# Mutating an antibody Fv against the bacterial flagellar hook-associated protein FlgK

Target, FlgK (residues written without a prefix): MISSVNSTVSALQAYKTQMAVTSNNVANVNTEGFKKSKASLKEGNNGEVQVDVNRVNTPGHRYQELEDDKLVTKETSNVDLAEEFPQMMTTQHAYEANMKVLQAHDQILGTTLDILG

Starting Fv (heavy chain H: and light chain L:, each numbered sequentially): VH: DVQLVESGGGLVQPGGSRKLSCAASGFTFDDYPMHWVRQAPEMGLEWVAYISLLGLRKYYGDTVKGRFTISRDNPKNTLFLQMTSLRSEDTAMYYCARQYDHVPGVPGGFDYWGQGTSVTVSS VL: NIMLTQSPSSLAVSAGERVTMSCKSTQSLYYSNYGRNFLAWYQQKPGQSPKLLIYWASTRASGVPDRFTGSGSGTDFTLTINSVQPEDLAVYYCHQLYYLFTFGGGTKLEIK

Folding the sequences together gives this model.
């Protein structure tokens, strides 16, 4: 799993982005018409971890509401908090496990990495 | 042998504060998420708080949110629960519990529990 | 929030009998990415801390006797004790770990 400091640092940055995407989804659970995003990891050209953030266009729940005596179609957010939480738990665990590896590596080399959140 | 030992309970007046401790031994403490769970006399279990491996993520039950703070000191293998603005309904046995993740980050359950420390909130 | 409803709240049986108790969730506990239900069962004997029996709805924890069986998926879960022993006197709790970590109200098992 750990081959170099660079690979671990890029993985941490990717997990941090994944957690930020999940936090943004949660913050918009009640935002009309909001479409959640998903952060996917992939291997880069030099073995680094890259993050690809894509919008998920699955429809929310659609409903009609009277506004100014006209029926207007509205749509809930497509965020499901119960689905976001298990994803957050997995990502959080991976982030902190890799942070522990960097902290142990830093203690051996006598340097401090400025990536702790 | 995995062991979790709570301490710091006792009698406290309403509105008071109390800090509980849980000493862990027999396992690599910072490899596990940790929890506090409480049980009022003659009642069921109530989940109180969660803390991630390094303490970077914390969650609380609705009844304690804003009043209780979970923390951990990984070098000292110790989990804490800082309680403030205590109410009579906070009277309970408080357990610390280790989360078992057979697959890392995929929760299984709480596989080890301490014996608990009693908190009584009374005038 | 996910609520768990356990039934019955209590029951009494003779040693050797088969016991079944129910846990129902207001939301599905099945997480498709791992193919697991995030539900656990605990036993709490009088004066003791809870003990993990079953995790992922049907996986028996280490050291738990074969008479304890967990089943179910989604919103409906069952704990079965195939041949109740006198030492099984306890309250049994279900627990979800899908969204936060809430417990059911418990089922008290007594042995006549």
């Amino acid at each position: 799993m750990i081959s170099s400091v660079n690979s671990t640092v890029s993985a941490l940055q990717a997990y941090k982005t994944q957690m930020a995407v999940t936090s943004n989804n949660v913050a918009n659970v009640n935002t009309e018409g909001f479409k959640k995003s998903k952060a996917s990891l992939k291997e880069g050209n030099n073995g680094e971890v890259q993050v690809d953030v894509n919008r998920v266009n699955t429809p929310g729940h659609r409903y009609q509401e009277l506004e100014d005596d006209k029926l207007v179609t509205k749509e809930t957010s497509n965020v499901d908090l119960a689905e976001e939480f298990p994803q957050m738990m997995t990502t959080q665990h991976a982030y902190e496990a890799n942070m522990k590896v960097l902290q142990a590596h830093d203690q051996i080399l006598g340097t401090t990495l400025d990536i702790l959140g | 042998d995995v062991q979790l030992v709570e301490s710091g309970g006792g009698l406290v007046q309403p509105g008071g504060s109390r800090k509980l401790s849980c000493a862990a031994s027999g396992f690599t403490f910072d490899d596990y998420p940790m929890h506090w769970v409480r049980q009022a006399p003659e009642m069921g279990l109530e989940w109180v708080a969660y803390i991630s491996l390094l303490g970077l993520r914390k969650y609380y039950g609705d009844t304690v949110k804003g009043r209780f703070t979970i923390s951990r000191d990984n070098p000292k293998n110790t989990l804490f629960l800082q309680m403030t603005s205590l109410r009579s309904e906070d009277t309970a046995m408080y357990y610390c519990a280790r989360q078992y993740d057979h697959v890392p980050g995929v929760p299984g359950g709480f596989d080890y529990w301490g014996q608990g420390t009693s908190v009584t909130v009374s005038s | 929030n996910i609520m768990l409803t356990q039934s019955p709240s209590s029951l009494a049986v003779s040693a050797g009998e088969r016991v079944t108790m129910s846990c129902k969730s207001t939301q599905s506990l099945y997480y498709s990415n791992y193919g697991r239900n995030f539900l656990a069962w605990y036993q709490q004997k009088p004066g003791q801390s809870p003990k993990l029996l079953i995790y992922w709805a049907s996986t028996r924890a280490s050291g738990v006797p074969d008479r304890f069986t967990g089943s179910g998926s989604g919103t409906d879960f069952t704990l079965t004790i195939n041949s109740v022993q006198p030492e099984d006197l306890a309250v049994y709790y279900c627990h979800q770990l899908y969204y936060l970590f809430t417990f059911g109200g418990g089922t008290k098992l007594e042995i006549k």

Every structure and binding outcome described here is a computational prediction rather than a measurement.

## H:Q99L

H:Q99, in CDR-H3, only grazes the target's M89. What happens when it becomes leucine?

Result: The mutant comes out level with the starting design in the prediction. Leucine finds no steady contact, so its hydrophobic side chain probably has little to offer here. The starting design remains the reference, meaning the best design so far, on which each mutant is built.

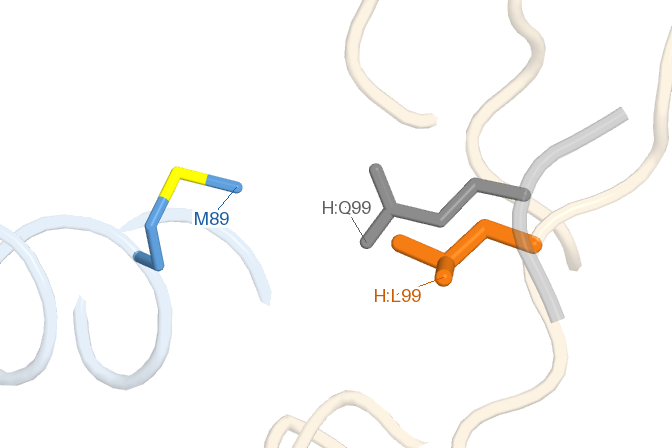
H:Q99L is shown near M89, with the old side chain gray, the new one orange and the target blue. The close-ups each come from a single predicted structure, whose polar contacts are dashed; the description keeps to bonds found in a majority of the models.

## H:S52K

In CDR-H2, H:S52 hydrogen-bonds to E96. How does lysine fare in its place?

Result: It comes out far behind in the prediction and is dropped. The Fv cannot be placed reliably on FlgK, so there are no new contacts to read. Lysine's charge complements glutamate, but its length may not fit the space serine occupies.

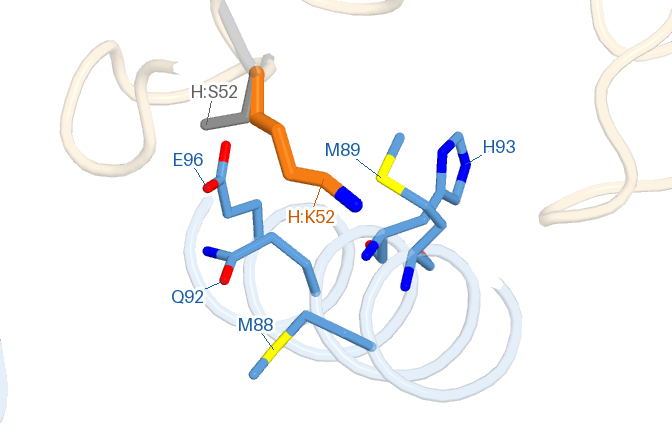
H:S52K is overlaid on the reference pose beside M88, M89, Q92, H93 and E96.

## H:D31V, H:L56T, L:Y99F and L:F101P

H:D31 forms a salt bridge with K100, and H:L56 rests against Y95 and E96. L:Y99 touches L81, A82 and F85, and L:F101 also meets F85. What follows from changing them together?

Result: The prediction puts this mutant far behind, and the reference stays. No dependable binding geometry emerges. Lost charge pairing, reduced hydrophobic contact or a proline distorting CDR-L3 could each contribute.

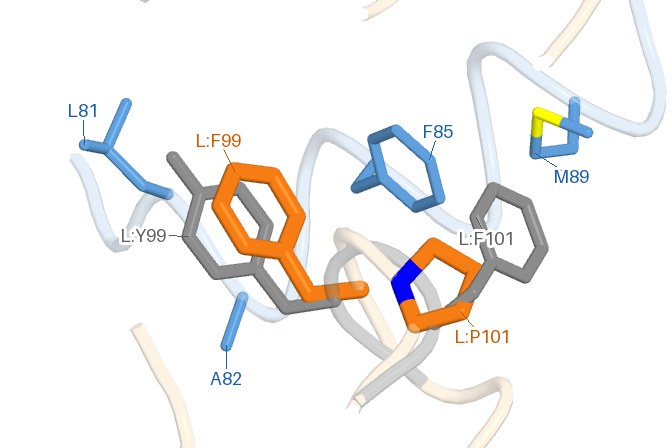
L:Y99F and L:F101P are overlaid on the reference pose near L81, A82, F85 and M89.

## H:R57W

H:R57, in CDR-H2, lies against M88 and Q92 and hydrogen-bonds to the latter. What does tryptophan do here?

Result: The mutant comes out ahead in the prediction and becomes the reference. H:W57 contacts M19, Q92, Y95 and E96. Nearby, H:L56 gains a backbone hydrogen bond to E96 and H:Y59 a hydrogen bond to Q92, though H:D30 loses its packing against K100. The broad indole ring probably suits this partly hydrophobic helical surface better than a flexible, charged chain.

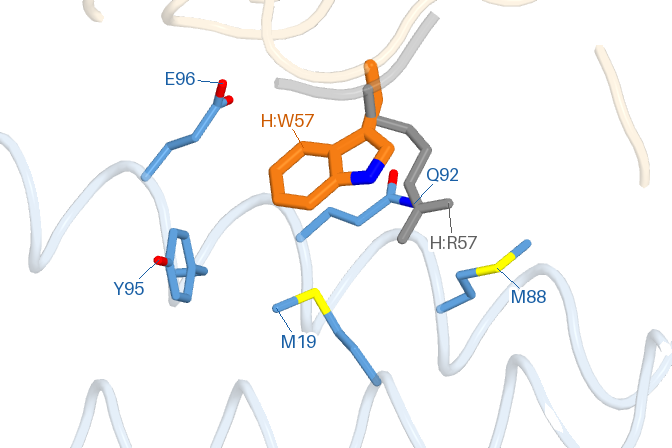
H:R57W appears among M19, M88, Q92, Y95 and E96.

## H:S52T, H:L56Y, H:P104N and L:Y31S

H:S52 bonds to E96, H:L56 touches Y95 and E96, H:P104 leans on H93, and L:Y31 meets P86. How does replacing this set compare?

Result: The prediction is essentially unchanged, so the reference stands. H:T52 keeps the E96 bond and H:Y56 also reaches M99, while H:N104 only brushes T90 and L:S31 has no lasting contact. Elsewhere, H:D101 gains a hydrogen bond to H93 and H:G105 loses its backbone bond to T90. Gains and losses may cancel.

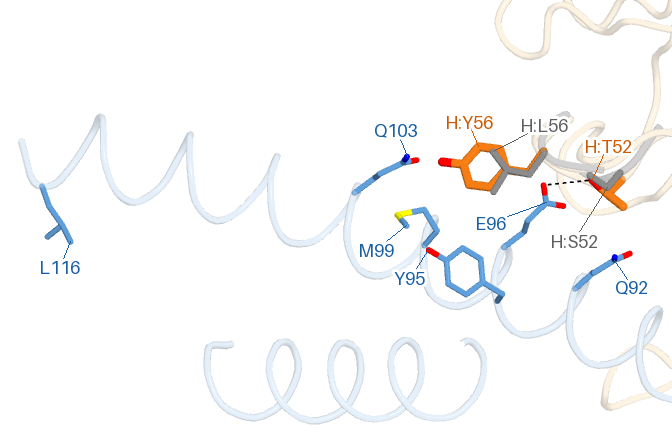
H:L56Y and H:S52T are shown with target residues including Q92, Y95, E96 and M99.

## L:Y31V

L:Y31, in CDR-L1, sits against P86. What if it alone changes, to valine?

Result: Mutant and reference come out about even in the prediction, and the mutation is not kept. Valine still touches P86, and L:Y34 now packs against T90 and hydrogen-bonds to it. A small nonpolar side chain seems sufficient for the proline contact.

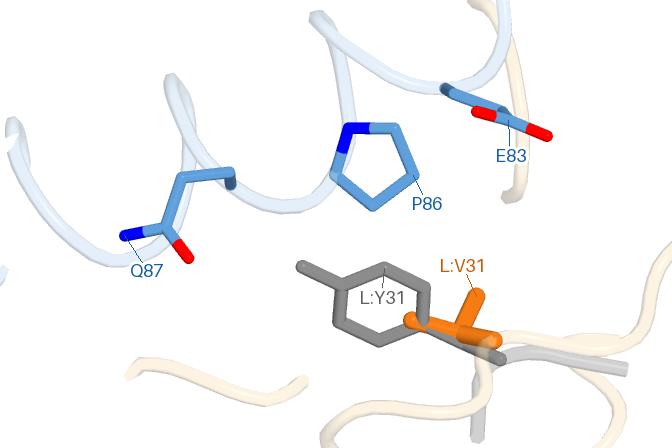
L:Y31V is drawn beside E83, P86 and Q87.

## H:G55P, H:P104E, H:G105E and L:F101V

H:G55 skims E96, H:P104 touches H93, H:G105 makes a backbone hydrogen bond to T90, and L:F101 lies against F85. Where does this combination land?

Result: It lands far behind in the prediction and is discarded. H:E104 and L:V101 hold no steady contact, H:P55 still skims E96, and H:E105 only grazes T90, H93 and A94. H:Y59 and L:L100 also lose F85, although new hydrogen bonds reach H93 and Q87. Uncovering F85 is a plausible cause, as is loop strain from replacing glycines, but no mutation is isolated.

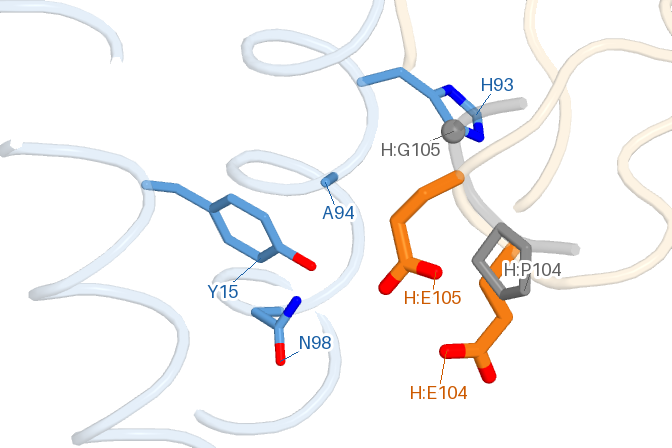
H:G105E and H:P104E are shown near Y15, H93, A94 and N98, with the reference overlaid on the mutant's pose.

## L:Y98T

In CDR-L3, L:Y98 contacts A82 and P86. What is the effect of the smaller threonine?

Result: Threonine comes out ahead in the prediction and joins H:R57W in the reference. L:T98 touches only A82, which L:Y99 no longer contacts. Meanwhile, L:Y31 gains packing against E83 and Q87 and a hydrogen bond to Q87. Removing the bulky ring may let CDR-L1 settle closer to the helix.

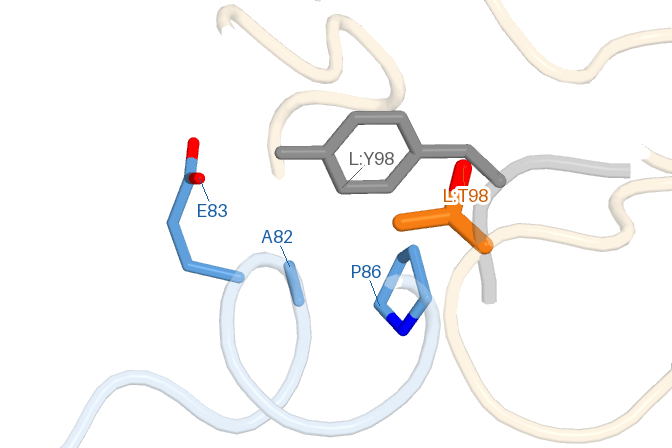
L:Y98T appears next to A82, E83 and P86.

## L:F38Y

L:F38, in CDR-L1, rests on P86. Does adding a hydroxyl matter?

Result: The prediction shows little difference, and phenylalanine stays. Tyrosine makes the same P86 contact, and its hydroxyl apparently finds no partner on the target.

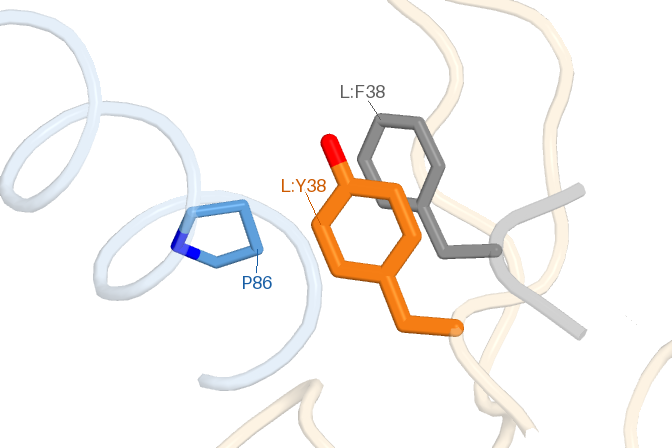
L:F38Y is shown beside P86.

## L:Y99L

L:Y99 now touches L81 and F85. How does leucine compare?

Result: It comes out level in the prediction, leaving the reference as it is. Leucine reaches the same residues, suggesting that hydrophobic contact here does not require an aromatic ring.

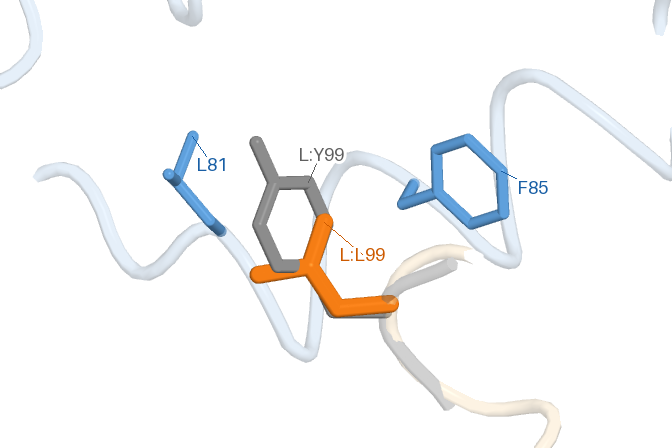
L:Y99L is drawn with L81 and F85.

## H:Q99E

H:Q99 has no stable target contact in the current reference. What does a negative charge do there?

Result: The mutant is neither ahead nor behind in the prediction and is set aside. Glutamate makes no steady contact either, so this position probably contributes little to the interface.

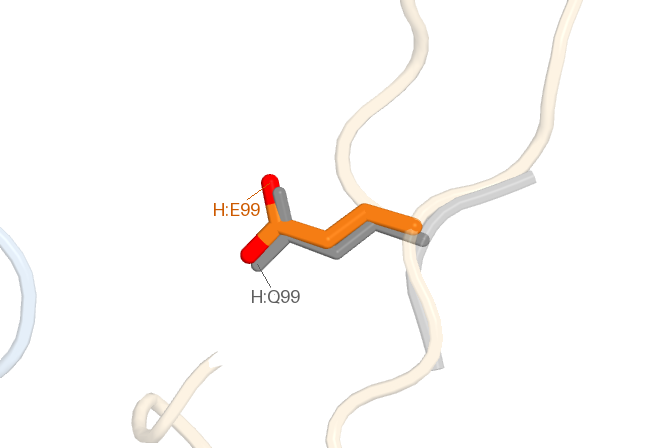
H:Q99E is shown with no target residue near enough to draw.

## L:F38G

What happens when glycine removes the L:F38 ring that lies against P86?

Result: The prediction is roughly a tie, and the reference is retained. The contact with P86 disappears. Since phenylalanine, tyrosine and glycine fare alike, that contact appears dispensable.

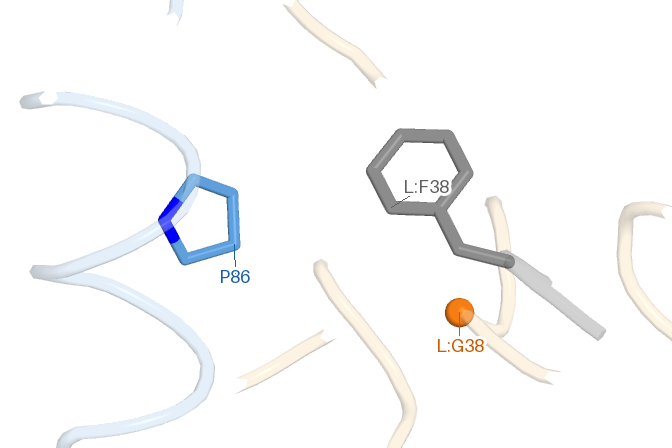
L:F38G appears alongside P86.

## H:S52Y, H:L53R, H:Y59F and L:L100F

H:S52 and the H:L53 backbone bond to E96, and H:L53 packs against H93 and E96. H:Y59 touches F85 and M88 and bonds to Q92, while L:L100 meets F85. How do these replacements fare together?

Result: They come out far behind in the prediction, and none is kept. The Fv shifts: H:Y52 and H:R53 hydrogen-bond to H93 instead of E96, H:F59 retains only M88, and L:F100 loses steady contact. H:D30 also loses its salt bridge and backbone bond to K100. Extra bulk in CDR-H2 may dislodge the loop, though the individual effects cannot be separated.

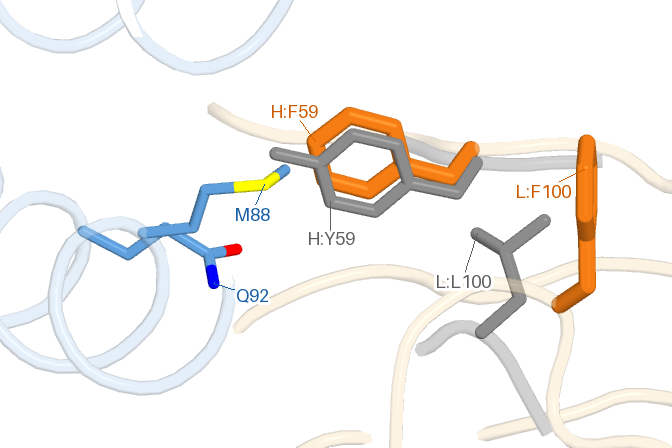
H:Y59F and L:L100F are shown with M88 and Q92, with the reference overlaid on the mutant's pose.

## H:D31T, H:L56I, L:S32A and L:F38Y

H:D31 pairs with K100, H:L56 contacts Y95 and E96, L:S32 brushes E83, and L:F38 touches P86. What comes of mutating them all?

Result: This mutant runs even in the prediction, so the reference holds. H:I56 and L:Y38 preserve the earlier contacts, L:A32 has no steady partner, and H:T31 only grazes K100. The H:D31 salt bridge seems expendable, perhaps because H:D30 also pairs with K100.

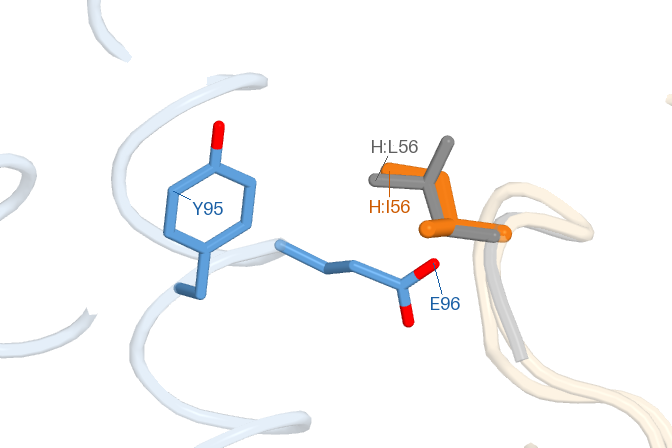
H:L56I is drawn against Y95 and E96.

## L:Y31V, L:F38Y, L:Y99L and L:L100W

L:Y31 contacts E83, P86 and Q87, hydrogen-bonding to the last. L:F38 touches P86, L:Y99 meets L81 and F85, and L:L100 lies against F85. What do these light-chain mutations do in combination?

Result: The mutant comes out ahead in the prediction and becomes the reference. L:V31 and L:Y38 touch P86, L:L99 keeps L81 and F85, and L:W100 packs against F85, which H:Y59 releases. Tryptophan may cover F85 more fully than leucine. The other mutations each made little difference alone, but L:L100W is never tested separately, so the credit belongs to the combination.

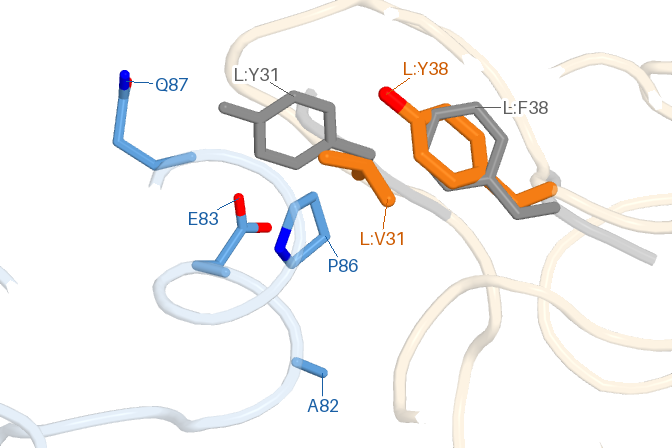
L:Y31V and L:F38Y appear near A82, E83, P86 and Q87.

## Which design is best overall?

The last reference carries H:R57W, L:Y31V, L:F38Y, L:Y98T, L:Y99L and L:L100W. It comes out far ahead of the starting design in the prediction, with a confidently modelled interface.

Final Fv: VH: DVQLVESGGGLVQPGGSRKLSCAASGFTFDDYPMHWVRQAPEMGLEWVAYISLLGLWKYYGDTVKGRFTISRDNPKNTLFLQMTSLRSEDTAMYYCARQYDHVPGVPGGFDYWGQGTSVTVSS VL: NIMLTQSPSSLAVSAGERVTMSCKSTQSLYVSNYGRNYLAWYQQKPGQSPKLLIYWASTRASGVPDRFTGSGSGTDFTLTINSVQPEDLAVYYCHQLTLWFTFGGGTKLEIK

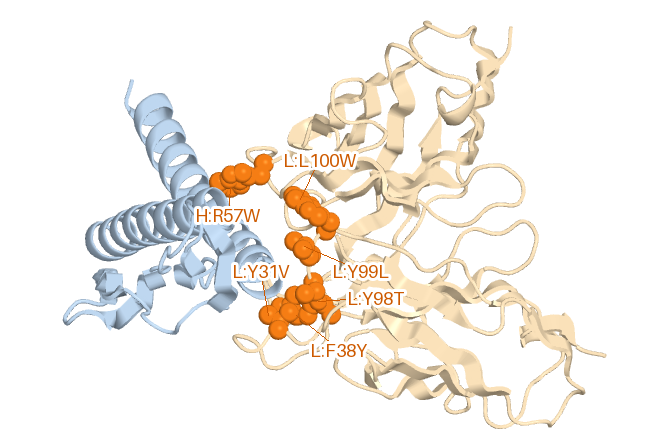
The whole final complex shows FlgK in pale blue and the Fv in pale orange, with mutated side chains as orange spheres.

## What does FlgK want from a binder?

The predictions favor a CDR-H2 that surrounds E96 with backbone hydrogen bonds from H:L53 through H:L56, supported by a small hydroxyl side chain at H:52. They favor tryptophan at H:57, against M19, Q92 and Y95, and accept leucine, isoleucine or tyrosine at H:56. The best design also keeps an acidic H:D30 paired with K100 and H:Y59 bonded to Q92.

On the light chain, they favor hydrophobic cover for L81 and F85, supplied by leucine or tyrosine at L:99 together with L:W100 and L:F101, and the compact threonine at L:98. H:99, L:31 and L:38 appear tolerant.

The predictions disfavor lysine at H:52. With less certainty, because the mutations come in groups, they also argue against extra bulk at H:52 and H:53, replacing the glycines at H:55 and H:105, and removing the aromatic ring at L:101.